# Nanobody swaps at a DjlA domain interface

The target is a co-chaperone DjlA N-terminal domain-containing protein from Bacteroidota.

Target sequence: MPNNRTNKTIAGYHLLMILSAVDYRIGAEEDAVIRDYIVEEFPFRVNLDKQMDIISNLRHDEWENHFQKMMDDFYDDSTEAERDSLLRFAIKLSAADNVITKEENYYLNLLFNAWKPE

Starting nanobody, numbered sequentially along the chain: EVQLVESGGGLVQPGGSLRLSCAASGFTISSYYMSWVRQAPGKGLEWIGRINSDGSTDYNPSLKSLVTISRDNSKNTLYLQMNSLRAEDTATYYCAKENPYTSEYAPGGFGYEYWGQGTTVTVSS

Computed backbone of the complex, before any changes:
Amino acid sequence: MPNNRTNKTIAGYHLLMILSAVDYRIGAEEDAVIRDYIVEEFPFRVNLDKQMDIISNLRHDEWENHFQKMMDDFYDDSTEAERDSLLRFAIKLSAADNVITKEENYYLNLLFNAWKPE
Amino acid sequence: EVQLVESGGGLVQPGGSLRLSCAASGFTISSYYMSWVRQAPGKGLEWIGRINSDGSTDYNPSLKSLVTISRDNSKNTLYLQMNSLRAEDTATYYCAKENPYTSEYAPGGFGYEYWGQGTTVTVSS
């Protein structure tokens, strides 16, 4: 376990949940939409309730480091098509009303800059 | 060294028009997708529209009839023309350089890499 590496299904769920948060809070509707995406796109069976609990217990000052680790773990376990799919979904969620927060914009840029093609 | 400097804001009466400018330095604006966004007090950043590297434009459907985005490549300057202004258009307006990686994913132009300090437009009698 100690593990240093999170599989792409769990890492993707963590990335999307943090990106969907408003003022460091995660809503149940966003969780449901994200879970539907995750189970459709990634075939591995994972305990997302446990993962939501982990994310919900992160301290505010832990969010950026955690996001960075999840970005790295997803990258190392995924194909370019899977990363493209997750990026498109993240943008679709954030673009739904043409309004974003500055914090959401910050995390989106971290993700995009980390995964841009060479 | 990337800088974006918005100007042209001020007080304008309802029904009026205003043209905002954004002078860019440190990069060539015609090489990237550039957006205008605004932030009313207590609200998030609302996307207004963007101009693509090929000169085509995309607009927020709710604002499309009120705004026009253009650029002058020789001055490295982006423009936002606003017409028929209303009190609800009171906001700080920002020009923003899109992250080049994200520009192809959504027509709404999200993931702003750099933006300026903004220029404030107040629509009031």
């Amino acid at each position: 376990m100690p593990n240093n590496r999170t599989n792409k299904t769990i890492a993707g769920y963590h990335l999307l949940m943090i990106l969907s948060a408003v003022d460091y809070r995660i809503g149940a509707e966003e969780d449901a939409v994200i879970r539907d995406y995750i189970v459709e796109e990634f075939p591995f069976r994972v305990n997302l309730d446990k993962q939501m609990d982990i994310i919900s217990n992160l301290r505010h000052d832990e969010w950026e480091n955690h996001f960075q680790k999840m970005m790295d773990d997803f990258y190392d376990d995924s194909t370019e098509a899977e990363r493209d799919s997750l990026l498109r979904f993240a943008i679709k969620l954030s673009a739904a009303d043409n309004v974003i927060t500055k914090e959401e914009n910050y995390y989106l840029n971290l993700l995009f800059n980390a995964w841009k093609p060479e | 060294e990337v800088q974006l400097v918005e100007s042209g804001g001020g007080l304008v009466q309802p029904g009026g028009s205003l043209r905002l400018s954004c002078a860019a330095s440190g990069f060539t604006i015609s090489s990237y997708y550039m957006s205008w966004v605004r932030q009313a007090p207590g609200k998030g950043l609302e996307w207004i529209g963007r101009i693509n590297s090929d000169g085509s434009t995309d607009y927020n459907p709710s604002l499309k009839s009120l705004v026009t985005i253009s650029r002058d490549n020789s001055k490295n300057t982006l423009y936002l023309q606003m017409n028929s202004l209303r009190a609800e258009d009171t906001a700080t307006y920002y020009c923003a350089k899109e992250n080049p990686y994200t520009s192809e994913y959504a027509p709404g132009g999200f993931g702003y890499e750099y933006w300026g300090q903004g220029t404030t437009v107040t629509v009031s009698s």

All structures and binding outcomes here are predicted by computation rather than measured.

## CDR3 along the target's helices

What does Tyr101Asp/Tyr105Trp mean for binding? Predicted binding falls far below that of the starting design, which remains the running best. Before the swaps, binder Tyr101 rests on target Lys116, while binder Tyr105 hydrogen-bonds to target Asp84 and lies against Leu87, Arg88 and Ile91. The variant cannot be placed reliably, so neither the new charge nor the larger ring can be singled out.

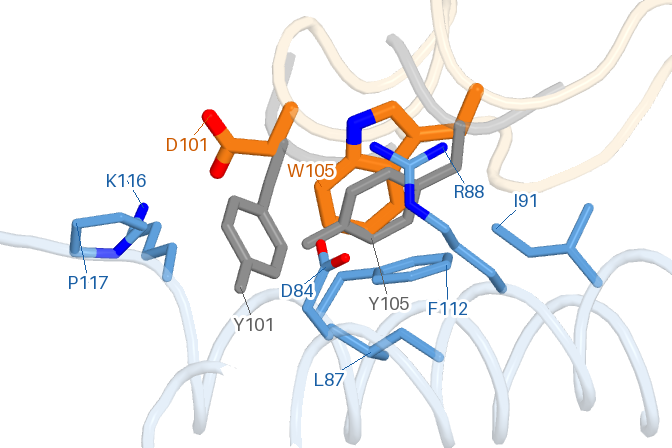
Tyr101Asp/Tyr105Trp near target Asp84, Arg88 and Lys116, with old side chains gray, new ones orange and target residues blue. Here and below, any dashes link polar atoms that lie close in one sampled model; the text follows the consensus of the predictions, so the two can differ.

Does Tyr112Ala do anything to binding? Yes, it is predicted to weaken it greatly. Binder Tyr112 leans on target Asn105, and its backbone hydrogen-bonds to target Asn105 and Asn109. Alanine has the same backbone yet yields no dependable complex, suggesting that the ring helps hold this stretch in position.

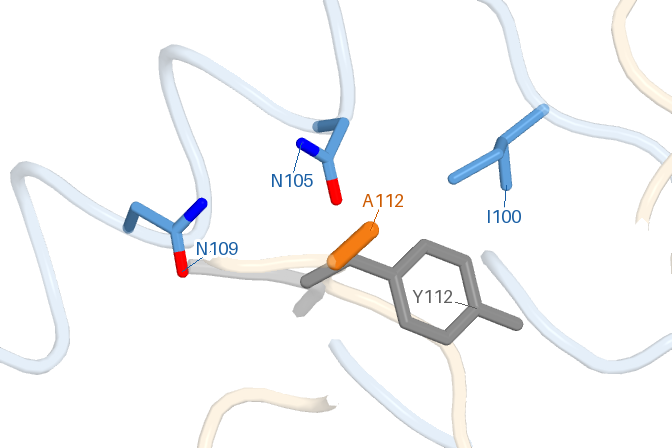
Tyr112Ala beside target Ile100, Asn105 and Asn109.

If Gly111Gln were the only difference from the running best, would binding stay the same? No, it is expected to drop sharply. Binder Gly111 only grazes target Asn105 and Asn109, and glutamine leaves the binding arrangement uncertain. The loop may need glycine's small size or backbone freedom here.

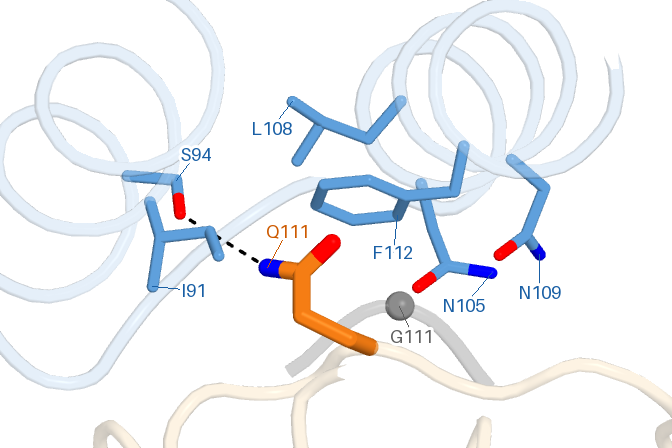
Gly111Gln near target Asn105, Leu108 and Asn109.

Is binding better after Thr102Ile, or not? Better, the prediction says, and this variant becomes the running best. Binder Thr102 touches target Phe112; isoleucine keeps that contact and also reaches Leu108 and Asn109. A larger, nonpolar side chain probably suits this mostly greasy patch, even though binder Tyr105 loses touch with target Ile91.

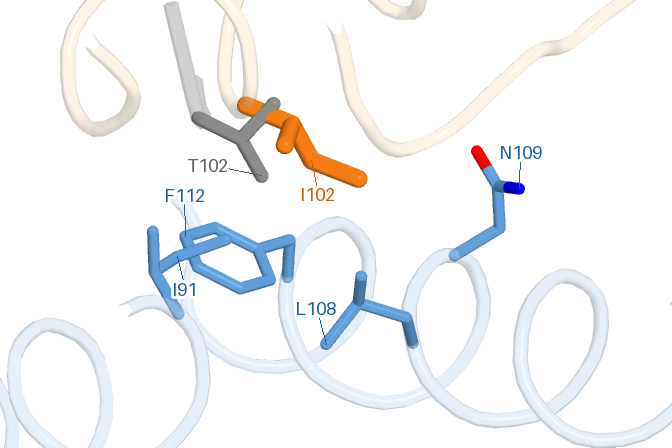
Thr102Ile with target Leu108, Asn109 and Phe112.

Is this binder improved by Tyr101Ile/Gly109Val? It appears so: modelled binding strengthens, and both swaps carry forward. In the running best, binder Tyr101 meets target Leu87, Phe112, Lys116 and Pro117; isoleucine trades Leu87 for Asn113. Binder Val109 reaches target Ile91, where glycine had no lasting contact. Binder Tyr105 also gains target Ile91, Pro117 and a hydrogen bond to the Asp84 backbone. Better nonpolar packing is a plausible cause, but neither swap can claim it alone.

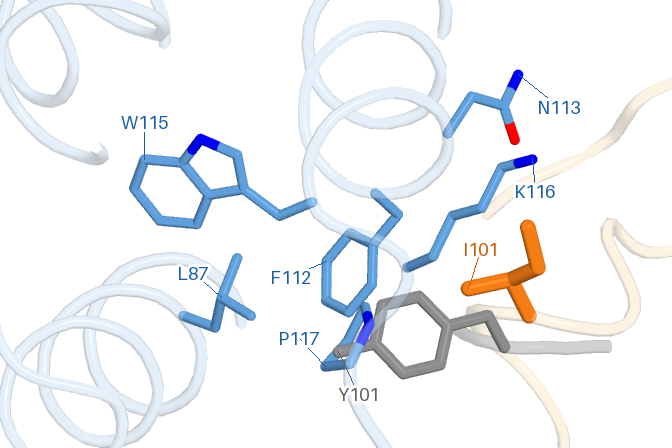
Tyr101Ile among target Phe112, Asn113, Lys116 and Pro117.

## The flanks and middle of CDR3

What's the binding verdict on Asn99Thr/Phe110Gly? Unfavorable: predicted binding is weaker. Binder Asn99 hydrogen-bonds to target Asn109 and Asn113, whereas threonine keeps only Asn109. Removing the binder's Phe110 ring gives up packing against target Ala95 and Asn98, and binder Tyr105 loses part of its grip. New contacts from binder Val109 and Gly111 apparently do not compensate.

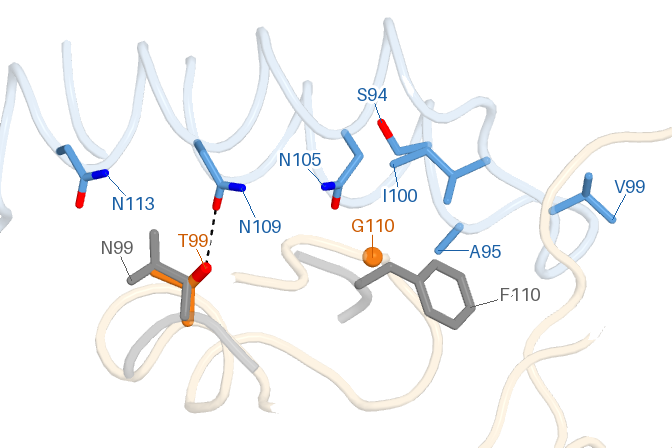
Asn99Thr/Phe110Gly near target Ala95, Asn109 and Asn113.

What is the binding consequence of Ile101Phe/Gly111Asn? Computed binding is greatly reduced. Phenylalanine keeps isoleucine's contacts except target Asn113, and asparagine, like glycine, merely brushes the target. However, binder Tyr112 loses its backbone hydrogen bond to target Asn109, and binder Tyr105 leaves target Pro117. This fits a need for glycine at binder position 111, though the other swap may contribute.

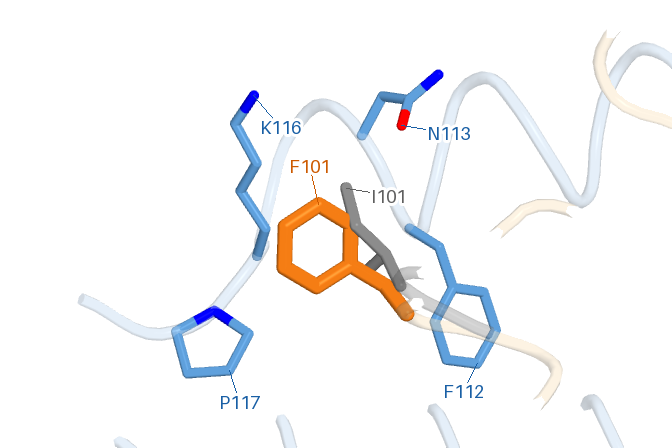
Ile101Phe beside target Phe112, Asn113, Lys116 and Pro117.

Does Val109Trp affect binding at all? Yes, it weakens predicted binding. Binder Val109 touches only target Ile91, while tryptophan adds Ala95, Ile100 and Leu108. The contacts do not explain the decline: touching more of the target is no guarantee of a better design.

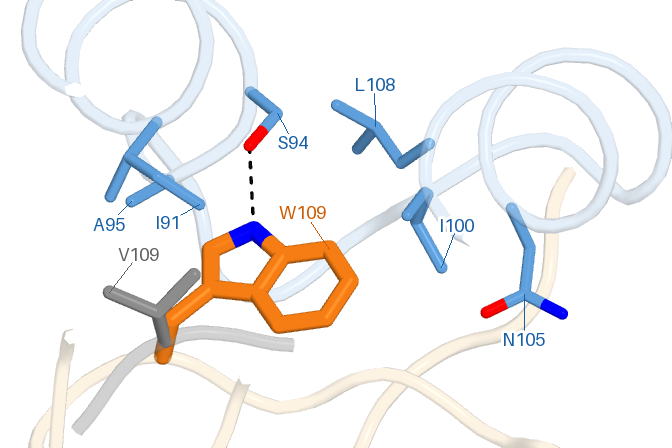
Val109Trp with target Ile91, Ala95, Ile100 and Leu108.

## CDR2 and CDR3

If Asp58Asn/Val109Pro were the only change, would binding hold steady? No, it is predicted to decrease. Binder position 58, in CDR2, makes no lasting target contact in either form. Proline meets target Ala95 and Asn98 instead of Ile91, and binder Tyr105 loses both target Ile91 and its bond to the Asp84 backbone. The loop may have shifted, but the swaps' effects cannot be separated.

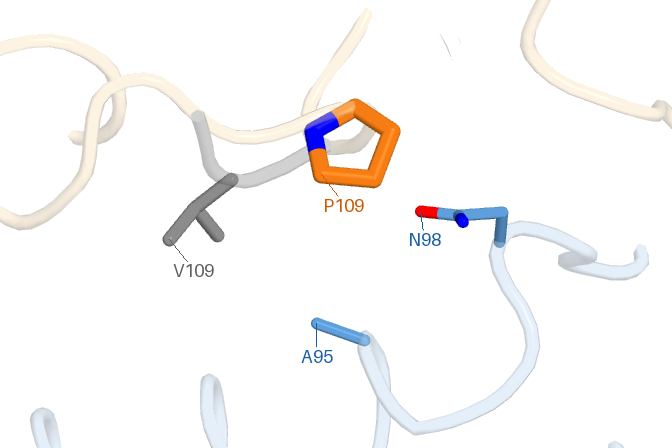
Val109Pro near target Ala95 and Asn98, with the old binder overlaid on the new pose.

## Aromatic and polar contacts in CDR3

Is binding better after Phe110Val/Tyr112Ile, or not? It is worse in the model. Binder Val110 contacts target Ile100 and Leu108 in place of Ala95 and Asn98. Binder Ile112 keeps both backbone hydrogen bonds but lacks tyrosine's packing against target Ile100 and Asn105. The binder's framework also loses packing at Leu45 and Asn60, so one or both rings may help seat the wider interface.

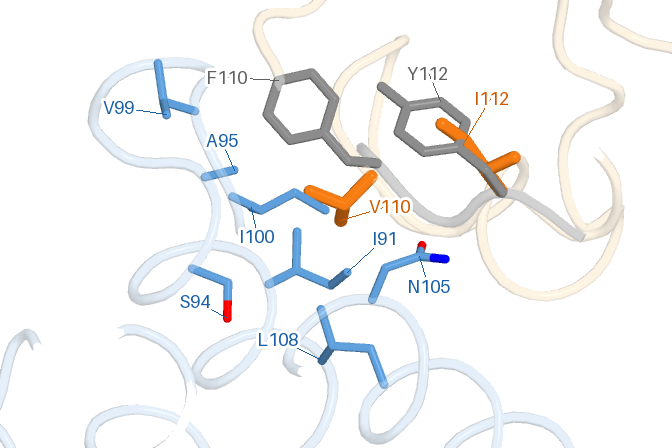
Phe110Val/Tyr112Ile among target Ala95, Ile100, Asn105 and Leu108.

Is the binder improved by Asn99Tyr/Ile101Val? It appears not; predicted binding worsens greatly, and no trustworthy complex emerges. A bulky tyrosine may be unable to reproduce binder Asn99's hydrogen bonds to target Asn109 and Asn113. Shortening binder Ile101 could also cost packing around target Phe112.

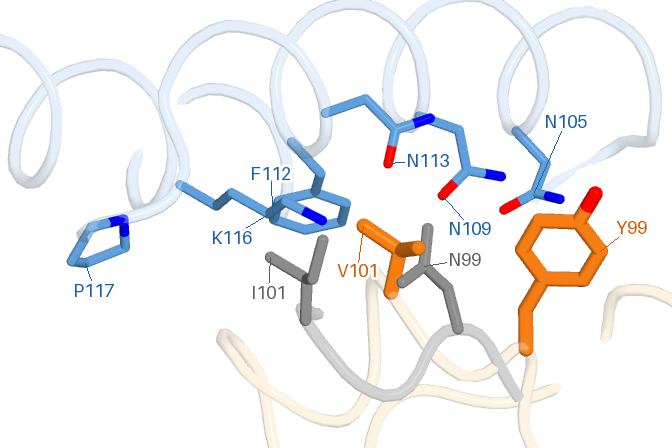
Asn99Tyr/Ile101Val near target Asn109, Phe112, Asn113 and Lys116.

What's the verdict on Ile101Gln/Phe110Val? Unfavorable: weaker binding is expected. Binder Gln101 gives up target Asn113 and Pro117 but hydrogen-bonds to the backbone of Lys116 and Glu118. Binder Val110 loses target Asn98 while reaching Ile91, Ser94, Ile100 and Leu108. With gains alongside losses, the contacts offer no clear explanation.

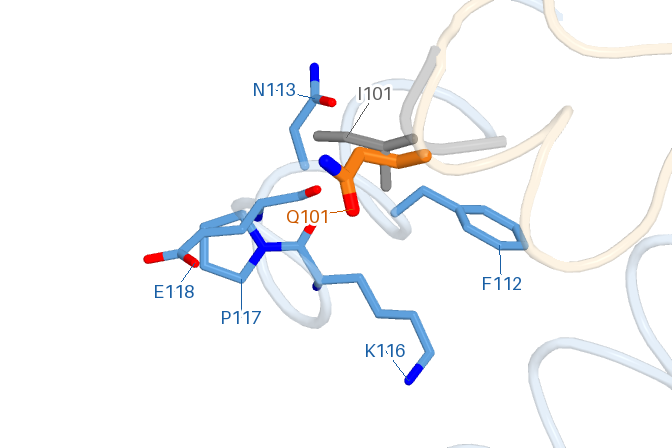
Ile101Gln beside target Phe112, Lys116, Pro117 and Glu118.

## The patch around target Arg88

What does Tyr105Gln/Gly111Asn mean for binding? Predicted binding is severely reduced, and the nanobody has no reliable placement. Glutamine removes a ring that lies against target Leu87, Arg88, Ile91, Phe112 and Pro117. Yet every variant replacing binder Gly111 fares badly, so the lost ring cannot take sole blame.

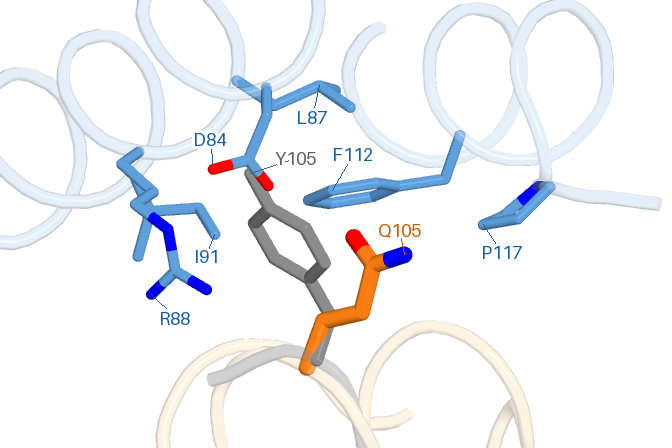
Tyr105Gln with target Asp84, Leu87, Arg88 and Ile91.

Does Tyr105Ile/Val109Leu do anything to binding? Yes, it greatly weakens modelled binding. Binder Ile105 makes a backbone hydrogen bond to target Arg88 and touches Arg88, Phe112 and Lys116, but abandons Asp84, Leu87, Ile91 and Pro117. Binder Leu109 keeps target Ile91 and adds Ala95. Isoleucine probably covers this patch less well than a flat ring, although leucine may share responsibility.

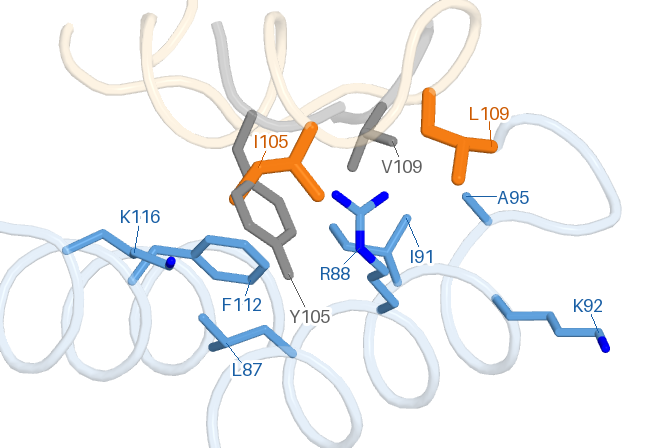
Tyr105Ile/Val109Leu near target Arg88, Ile91, Ala95 and Phe112.

If Tyr105Phe/Val109Pro were the only difference from the running best, would binding remain the same? No, it is predicted to increase, and both swaps are kept. Phenylalanine forfeits tyrosine's hydrogen bonds to target Asp84 but rests against that residue and retains the ring's other partners. Binder Pro109 leaves target Ile91 and only skims Asn98, while binder Phe110 picks up target Ile91. The ring at binder position 105 thus seems to matter more than its hydroxyl. Proline also appears in a losing variant, so the credit belongs to the pair.

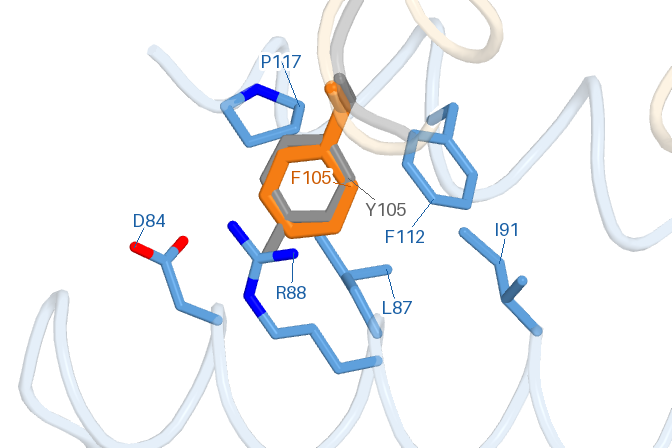
Tyr105Phe among target Asp84, Leu87, Arg88, Ile91, Phe112 and Pro117.

## The whole interface

The overall best design carries Tyr101Ile/Thr102Ile/Tyr105Phe/Gly109Pro. It is predicted to bind far better than the start, with a confidently modelled interface.

Final sequence: EVQLVESGGGLVQPGGSLRLSCAASGFTISSYYMSWVRQAPGKGLEWIGRINSDGSTDYNPSLKSLVTISRDNSKNTLYLQMNSLRAEDTATYYCAKENPIISEFAPGPFGYEYWGQGTTVTVSS

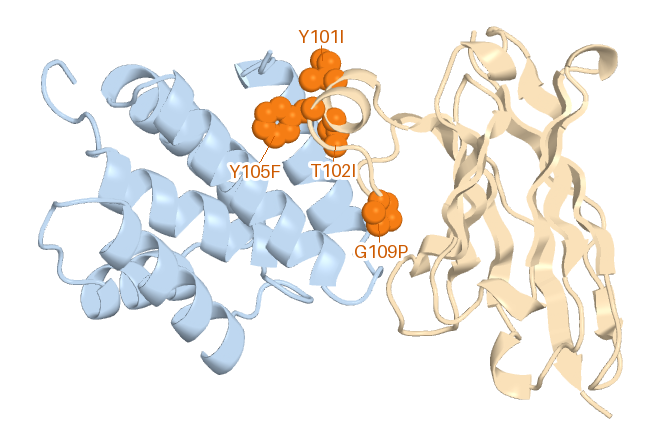
The final complex, with the target pale blue, the binder pale orange and side chains that differ from the start as orange spheres.

The predictions favor an interface shared between framework and CDR3. Binder Leu45 and Trp47 form backbone hydrogen bonds with target Ile100 and Asn98, respectively, supported by binder Gln39, Glu46 and Asn60. No variant tests these positions.

In the binder's CDR3, the predictions favor isoleucine at 102 against target Leu108 and Phe112, the only gain traced to a single swap. They also favor a hydrogen-bonding asparagine at binder position 99, a nonpolar isoleucine at 101, phenylalanine or tyrosine at 105, phenylalanine at 110, and compact valine or proline at 109, depending on its neighbors. Those preferences rest mostly on paired swaps.

The clearest things to avoid in the binder are adding a side chain at Gly111, stripping the ring from Tyr112 and placing bulky tryptophan at 109.